# An antibody Fv against the ParE toxin

The target is ParE, the toxin of the type II toxin-antitoxin system parDE, from Bacillota. The site spans its N-terminal strand and the following helices, where basic side chains surround a hydrophobic patch.

Target sequence: MRIEISRQAEKDLAKIEMPIRKRIIKELLDLENSLAGKDIKKLKGEIDRWRLRVGDYHIIMTIDQDKVIILVLHIGHRREIYR

Starting Fv: VH: QVQLVQSGAEVKKPGSSVKVSCKASGGTLYNYEVGWVRQAPGQGLEWVGSVTPKFGSPNYARKFQGRVTITADKSSNIAYMELTSLRFEDTAVYYCARAAEDEDDDDGTGELFVMGVWGQGTTVTVSS VL: QSALTQPPSASGSPGQSVTISCTGTYNGDVFLQRVSWYQQHAGKVPKLMIFEDDERPSGVPDRFSGSKSGNTASLTVSGLQAEDEADYYCSSLDYAEMILVFGGGTKLTVL

The two are predicted to dock like this:
């Protein structure tokens, strides 16, 4: 699978402190090789929405099976997604 | 038609500091990323860092962390790059650049990390 | 060392097409995405030619085109003209560091 970062996710990453941002990017790079061992959950009630969890952060993404692309839509602290 | 005009050439001694200014006219810097790029003689382009004045949180390339400060004065439409503890290898032309405009951008910040408008460059020469 | 690799030189005759490559390296935390290309004539400031992999800013001739396949981006200059002789730099974002990374540059010579 190839990872693509949306404009919104770029802006979200820019607001995250570098140590956490680097961990998130490493986890996303690892997804290109394997989904195994990752905290990924399909979101109920939404079409093609998946959540990867990295520490206290949620990464919301879509998976295009035909193009073999994971599109990262946005990234946020789990407590801030309810605001 | 945004234009960026930088301060004049500087000759500095090793261990000193330089502060380069970048003034915008015909448009604003406030909500756009302002990047700094250097080019040593005969070499390629190298990113130094950037700031978006609205947000005020600069990012620096790791090579320059601890020696560079990038700031912007929101009221004067001027950005600054200060580089300290100068070394001979810091001899370069230093460019400021502003993000390209993006009409589809909801927050009006332009194309992040896409340098659409460039200053004329400031030559910094470090010699003893 | 750049995380983006370009050939150091390229050449072509007037009217021909030349393609310049830009490839990501293993040791970078760089997704090769939203690639930009900059043209720099000798002694001049850089100019944005391509952004978002294949978009041209207003005023850039359509003989300049960008593409990307896998971990390699390409700039193609068709209908080569003498004024195209310049250095060309690709760029991409390092998302972990939130900095711009440039390729080493390619000197394009028009024969």
């Amino acid at each position: 699978m190839r990872i693509e970062i949306s404009r919104q996710a770029e802006k979200d990453l820019a607001k995250i402190e570098m140590p956490i941002r680097k961990r998130i990017i490493k986890e996303l790079l690892d997804l290109e090789n394997s989904l195994a061992g990752k905290d990924i959950k399909k979101l109920k009630g939404e079409i093609d929405r998946w959540r990867l969890r990295v520490g206290d952060y949620h990464i919301i993404m879509t998976i295009d099976q035909d193009k073999v692309i994971i599109l990262v839509l946005h990234i946020g602290h789990r407590r801030e997604i309810y605001r | 038609q945004v234009q960026l005009v930088q301060s004049g050439a500087e000759v500095k001694k090793p261990g000193s500091s330089v502060k380069v200014s970048c003034k915008a006219s015909g448009g604003t810097l406030y909500n756009y990323e302002v990047g700094w790029v250097r080019q040593a003689p005969g070499q390629g382009l190298e990113w130094v860092g950037s700031v978006t004045p609205k947000f005020g949180s600069p990012n620096y390339a790791r090579k320059f962390q601890g020696r560079v400060t990038i700031t912007a004065d929101k009221s004067s439409n001027i950005a600054y790059m200060e580089l300290t503890s100068l070394r001979f290898e810091d001899t370069a032309v230093y460019y400021c650049a502003r993000a390209a405009e993006d009409e589809d951008d909801d927050d009006g910040t332009g194309e992040l990390f896409v340098m659409g408008v460039w200053g004329q460059g400031t030559t910094v020469t470090v010699s003893s | 060392q750049s995380a983006l690799t370009q050939p150091p030189s390229a050449s072509g005759s007037p009217g021909q097409s030349v393609t310049i490559s830009c490839t990501g390296t293993y040791n970078g935390d760089v997704f090769l995405q939203r690639v930009s290309w900059y043209q720099q004539h000798a002694g001049k400031v850089p100019k944005l030619m391509i952004f978002e992999d294949d978009e041209r800013p207003s005023g850039v001739p359509d003989r300049f085109s960008g593409s990307k396949s896998g971990n390699t981006a390409s700039l193609t200059v068709s209908g080569l003209q003498a004024e195209d002789e310049a250095d060309y730099y690709c760029s991409s974002l390092d998302y972990a560091e939130m900095i711009l990374v440039f390729g080493g540059g390619t000197k394009l010579t028009v024969l």

Numbering is sequential along each chain. Binder residues are marked HC (heavy chain) or LC (light chain), and unmarked residues belong to the target. All structures and effects here come from modelling, and none has been checked by experiment.

At the start, acidic residues in CDR-H3 pair with Arg7 and Lys11. LC Gln33 hydrogen-bonds to the strand's backbone, LC Arg34 pairs with Glu10, and LC Phe31 and LC Tyr95 cover the hydrophobic patch around Ile25.

## Arg7 and the hydrophobic patch

Trial 1 makes HC E111L, and the predicted effect is positive. The CDR-H3 glutamate forms a salt bridge with Arg7, which the leucine only grazes. That bridge may be dispensable because HC Asp102 and LC Glu52 also pair with Arg7, though the contacts show no clear source of gain. This becomes the running best.

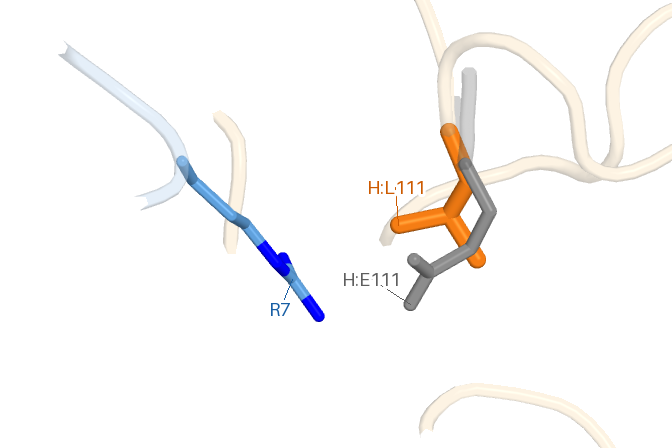
HC E111L beside Arg7, with the old side chain gray, the new one orange and target residues blue. Each close-up shows one of several predicted models, with close polar atoms joined by dashes; the description keeps to bonds found in a majority of the models.

For LC Y95F, in trial 2, the predicted effect is positive, and the change is kept. Without its hydroxyl, the CDR-L3 ring leaves Glu10 and adds Ile3, Leu28 and Leu29 to its contacts with Ile5, Leu13 and Ile25. The pose shifts, bringing HC Phe55 onto Ala14 and Lys15 and HC Leu112 onto Glu10. This wider packing plausibly outweighs the lost bridge between HC Asp102 and Arg7.

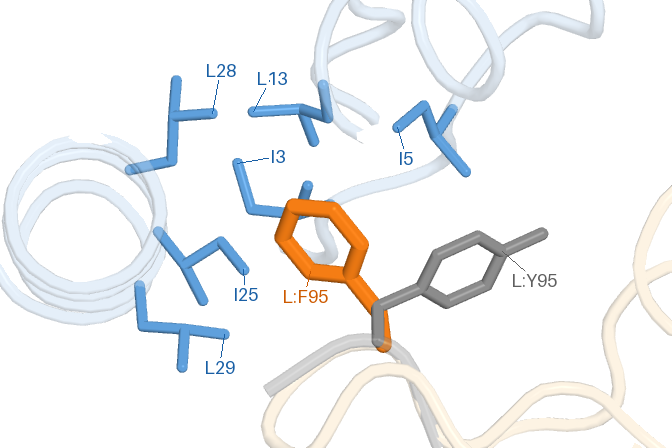
LC Y95F among Ile3, Ile5, Leu13, Ile25, Leu28 and Leu29, with the old binder laid onto the new pose.

Trial 3 combines LC R34S/F95L, with a positive predicted effect. The serine in CDR-L1 gives up the arginine's salt bridge to Glu10 and backbone hydrogen bond to Ile5, but also removes a positive charge beside Arg7. The leucine covers less of the patch, retaining Ile3, Ile5 and Ile25. As the pose moves again, HC Glu33 pairs with Arg21 and HC Phe55 reaches Ile16 and Glu17, which may explain the gain. Both changes carry forward.

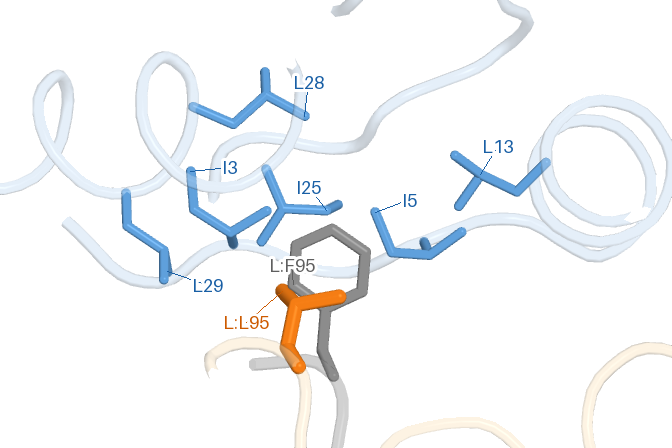
LC F95L with Ile3, Ile5, Leu13, Ile25, Leu28 and Leu29.

## The helix face and the light-chain loops

The predicted effect of HC F55M/L112Y, trial 4, is strongly negative. In the running best, HC Phe55 in CDR-H2 lies along Lys15, Ile16 and Glu17, while HC Leu112 in CDR-H3 rests against Glu10, Leu13 and Ala14. The variant has no reliable placement, and this trial cannot separate losing one ring from adding the other.

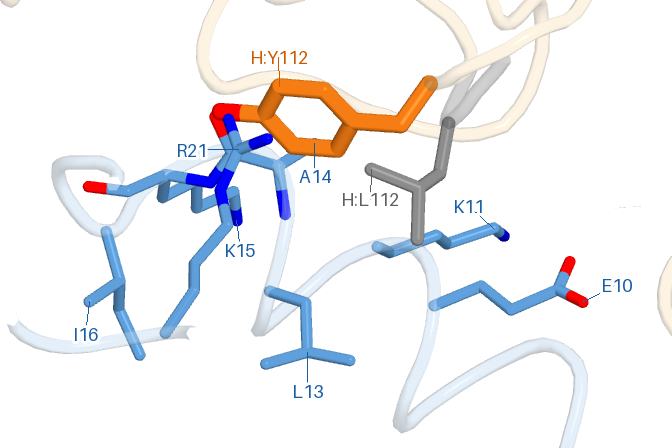
HC L112Y near Glu10, Leu13, Ala14 and Arg21, with the variant laid onto the earlier pose.

Trial 5 brings together HC G110S/F113M and LC S34R/L95Y; the predicted effect is positive. HC Ser110 brushes Lys11 and Ala14, and HC Met113 loses the phenylalanine's faint contact with Met18 and Arg21. The light chain regains its original residues: LC Arg34 binds the Ile5 backbone and pairs with Glu10, while LC Tyr95 packs against Ile5 and Ile25 and hydrogen-bonds to Glu10. Restoring these polar contacts while keeping the heavy chain's newer ones may be the benefit, though no change is isolated. The whole set enters the running best.

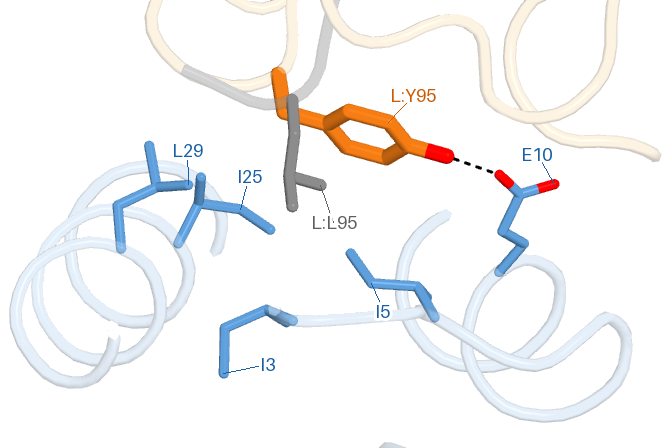
LC L95Y with Ile3, Ile5, Glu10, Ile25 and Leu29.

With HC S110D and LC A96D in trial 6, the predicted effect is strongly negative. The original side chains touch the target only lightly, HC Ser110 near Ala14 and LC Ala96 near Lys22, Ile25 and Leu29. No dependable pose emerges. Despite the nearby lysines, either carboxylate could be costly against nonpolar surface.

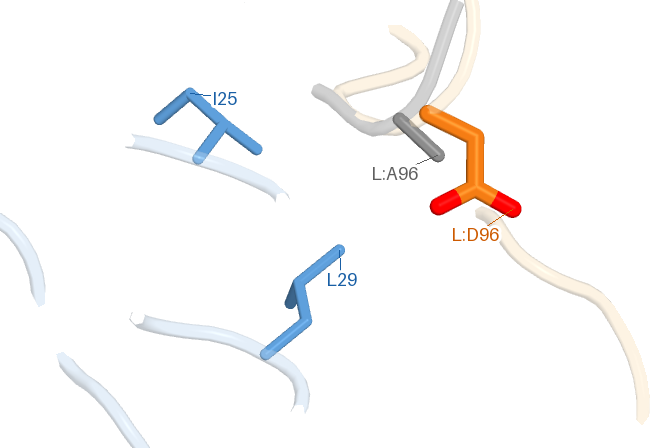
LC A96D near Ile25 and Leu29, with the variant laid onto the earlier pose.

Trial 7 pairs HC S110M with LC E52L, for a negative predicted effect. The methionine packs against Ala14 more than the serine does. In CDR-L2, the leucine still touches Arg7 but cannot make the glutamate's salt bridge. Either the lost charge pair or the added bulk could be responsible.

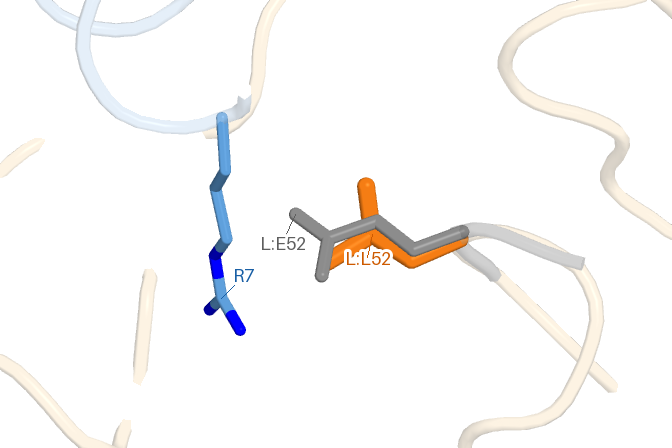
LC E52L beside Arg7.

HC L112P with LC Y95R, trial 8, has a strongly negative predicted effect. The changes remove the leucine lying on the helix and the tyrosine linking Glu10 to the hydrophobic patch, and the complex cannot be modelled with confidence. Proline may distort CDR-H3, and arginine would bring a charge against Ile5 and Ile25.

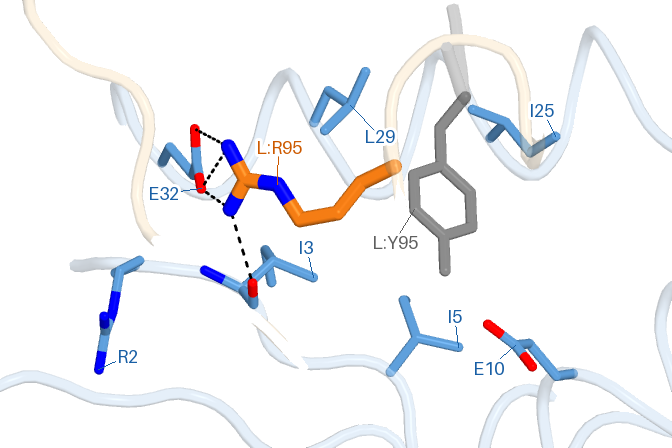
LC Y95R with Ile3, Ile5, Glu10, Ile25 and Leu29.

Trial 9 tests HC L112Y alone, and the predicted effect is strongly negative. The tyrosine keeps Glu10 but loses Leu13 and Ala14. The binder shifts, breaking the bridge from HC Glu33 to Arg21 and pulling HC Phe55 off Lys15 and Ile16. The ring seems too large for the leucine's place, and could by itself account for much of the loss in trial 4.

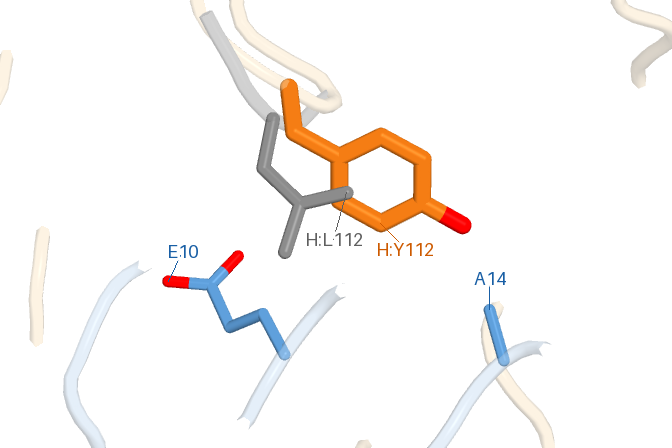
HC L112Y near Glu10 and Ala14, with the old binder laid onto the new pose.

## The charged residues around the site

In trial 10, HC D102T/D105E and LC R34P/A96G give a strongly negative predicted effect. None of the new residues holds a steady contact in the shifted pose. HC Asp102's bridges to Arg7 and Lys11 disappear, as do LC Arg34's bonds to Ile5 and Glu10, while the other two positions had little contact to lose. Since serine at LC 34 is tolerated in trial 3, losing the arginine may not be the whole explanation.

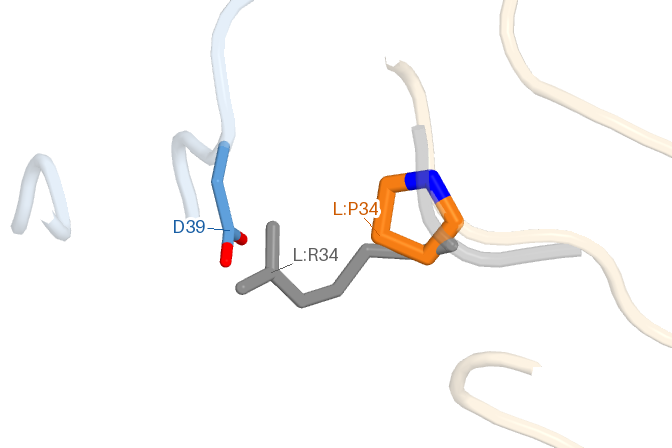
LC R34P and Asp39, with the old binder laid onto the new pose.

The predicted effect is strongly negative for HC E33V, trial 11. This CDR-H1 glutamate pairs with Arg21, whereas valine makes no lasting contact. The pose shifts, HC Phe55 leaves Lys15, Ile16 and Glu17, and HC Arg62 approaches the like-charged Lys22. The salt bridge appears to hold this side of the heavy chain in position.

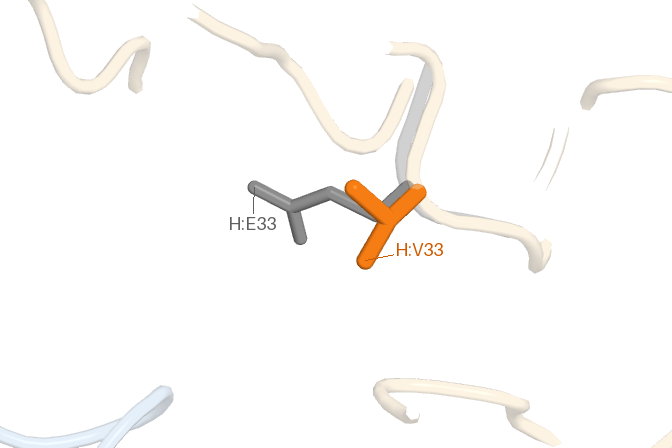
HC E33V, with the old binder laid onto the new pose and no target residue close enough to draw.

## The rim and the CDR-H3 contacts

Trial 12 makes LC F31H, and the predicted effect is neutral. By now the CDR-L1 phenylalanine packs only against Arg2, which histidine merely skims. That peripheral contact seems to contribute little, and the running best stands.

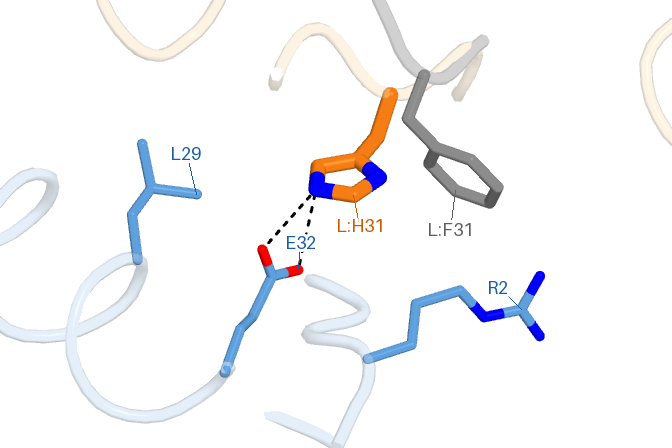
LC F31H with Arg2, Leu29 and Glu32.

HC F55Y, in trial 13, also has a neutral predicted effect and is not kept. Tyrosine retains Lys15 and Glu17 and adds a hydrogen bond to the Lys15 backbone, but loses the packing on Ile16. The exchange appears roughly even.

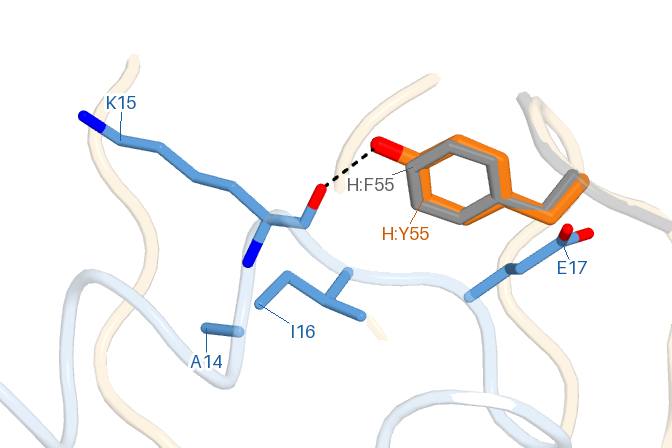
HC F55Y with Ala14, Lys15, Ile16 and Glu17.

Trial 14 combines HC S50Y/N59E/T109S with LC F31W, and the predicted effect is strongly negative. In the running best, HC Ser50 grazes Met18, HC Asn59 lies against Met18 and hydrogen-bonds to Lys22, HC Thr109 touches Lys11, and LC Phe31 touches Arg2. The variant finds no convincing pose. Crowding by the larger rings is possible, but no single change can be blamed.

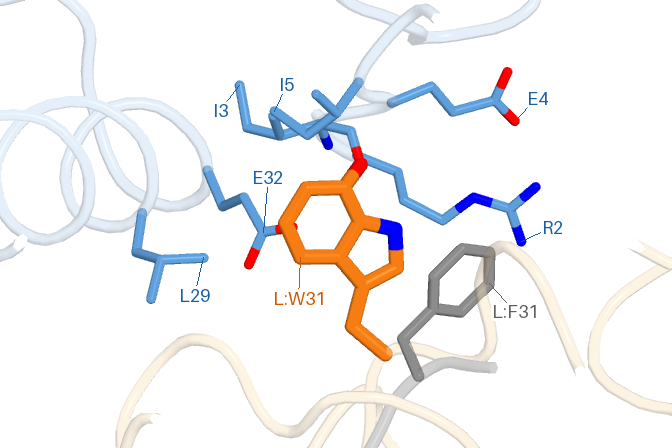
LC F31W with Arg2, Ile3, Glu4, Ile5, Leu29 and Glu32.

For HC S110F, trial 15, the predicted effect is negative. The ring packs against Ala14, which serine only brushes, but HC Thr109 loses Lys11. As with methionine in trial 7, extra contact brings no gain, suggesting that bulk here disturbs the loop.

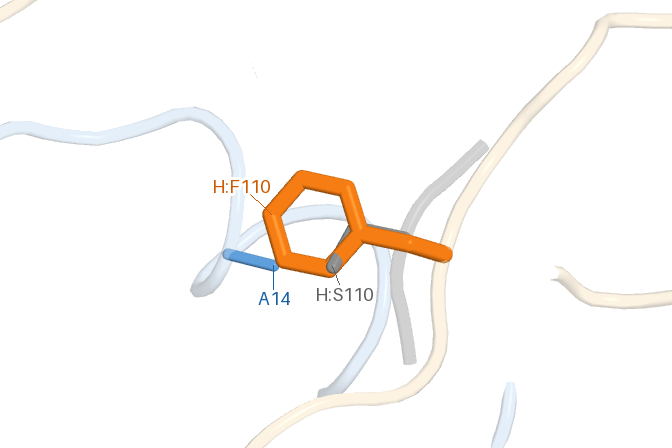
HC S110F beside Ala14.

Trial 16 introduces HC L112H, with a strongly negative predicted effect. Histidine gains a hydrogen bond to Glu10 but gives up Leu13 and Ala14. As with tyrosine, the pose shifts, the Arg21 bridge breaks and HC Phe55 loses packing. A polar bond apparently cannot replace the leucine's nonpolar fit.

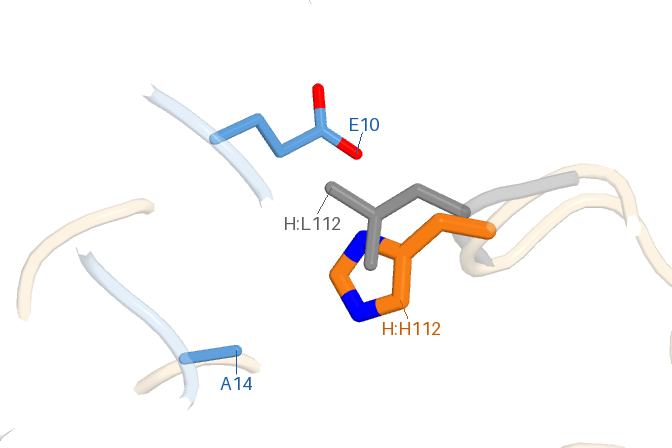
HC L112H near Glu10 and Ala14, with the old binder laid onto the new pose.

HC N59V/D102Y with LC F31E/Q33Y, trial 17, gives a strongly negative predicted effect. HC Val59 keeps Met18 but loses the hydrogen bond to Lys22, and HC Tyr102 touches Arg7 and Lys11 without pairing with their charges. LC Glu31 gains a salt bridge to Arg2, while LC Tyr33 trades backbone bonds to Ile3 and Ile5 for one to Glu10. The Arg21 bridge also goes, and together the losses probably outweigh the gains.

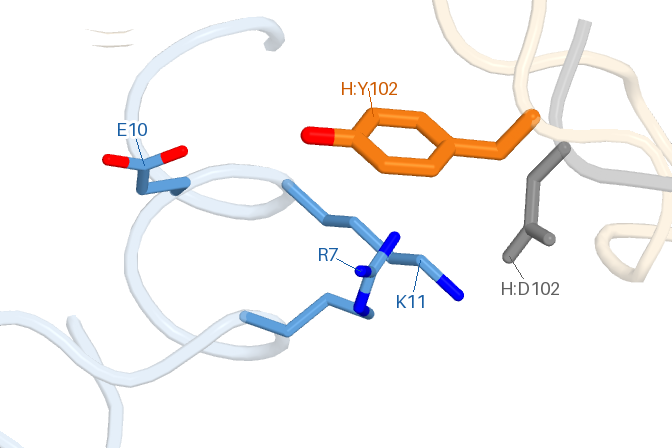
HC D102Y with Arg7, Glu10 and Lys11.

## The whole interface

The best design overall comes from trial 5. It differs from the start only by HC G110S/E111L/F113M, yet is predicted to be far better, with a confidently modelled interface.

Final Fv: VH: QVQLVQSGAEVKKPGSSVKVSCKASGGTLYNYEVGWVRQAPGQGLEWVGSVTPKFGSPNYARKFQGRVTITADKSSNIAYMELTSLRFEDTAVYYCARAAEDEDDDDGTSLLMVMGVWGQGTTVTVSS VL: QSALTQPPSASGSPGQSVTISCTGTYNGDVFLQRVSWYQQHAGKVPKLMIFEDDERPSGVPDRFSGSKSGNTASLTVSGLQAEDEADYYCSSLDYAEMILVFGGGTKLTVL

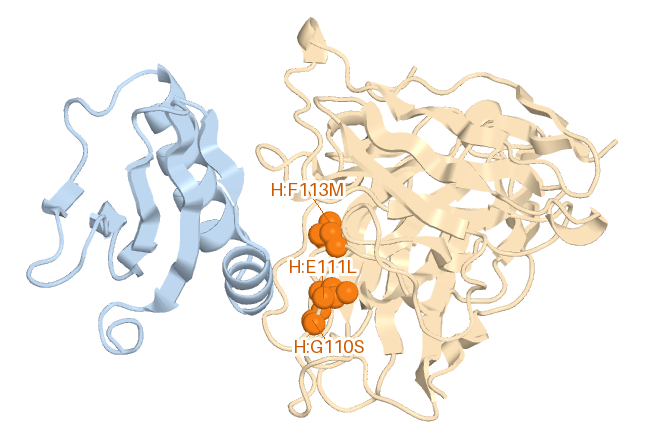
The final complex, with the target pale blue, the binder pale orange and side chains that differ from the start as orange spheres.

The predictions favor a leucine at HC 112 against Leu13 and Ala14, and a glutamate at HC 33 opposite Arg21; these have the clearest support from single changes. HC 55 suits phenylalanine or tyrosine along Lys15 to Glu17. LC 95 suits an uncharged, largely hydrophobic side chain over Ile5 and Ile25, with tyrosine also reaching Glu10.

Less directly, they favor keeping acids at HC 102 and LC 52 for Arg7 and Lys11, arginine at LC 34 for Glu10, and the hydrogen-bonding amides of LC Gln33 and HC Asn59. HC 110 is best kept small, HC 111 needs no charge, and LC 31 accepts histidine as well as phenylalanine.

They argue against rings at HC 112, bulk at HC 110 and removing the acid at HC 33. Prolines in the contact loops and new charges against the hydrophobic patch also look unfavorable, although these appear only alongside other changes.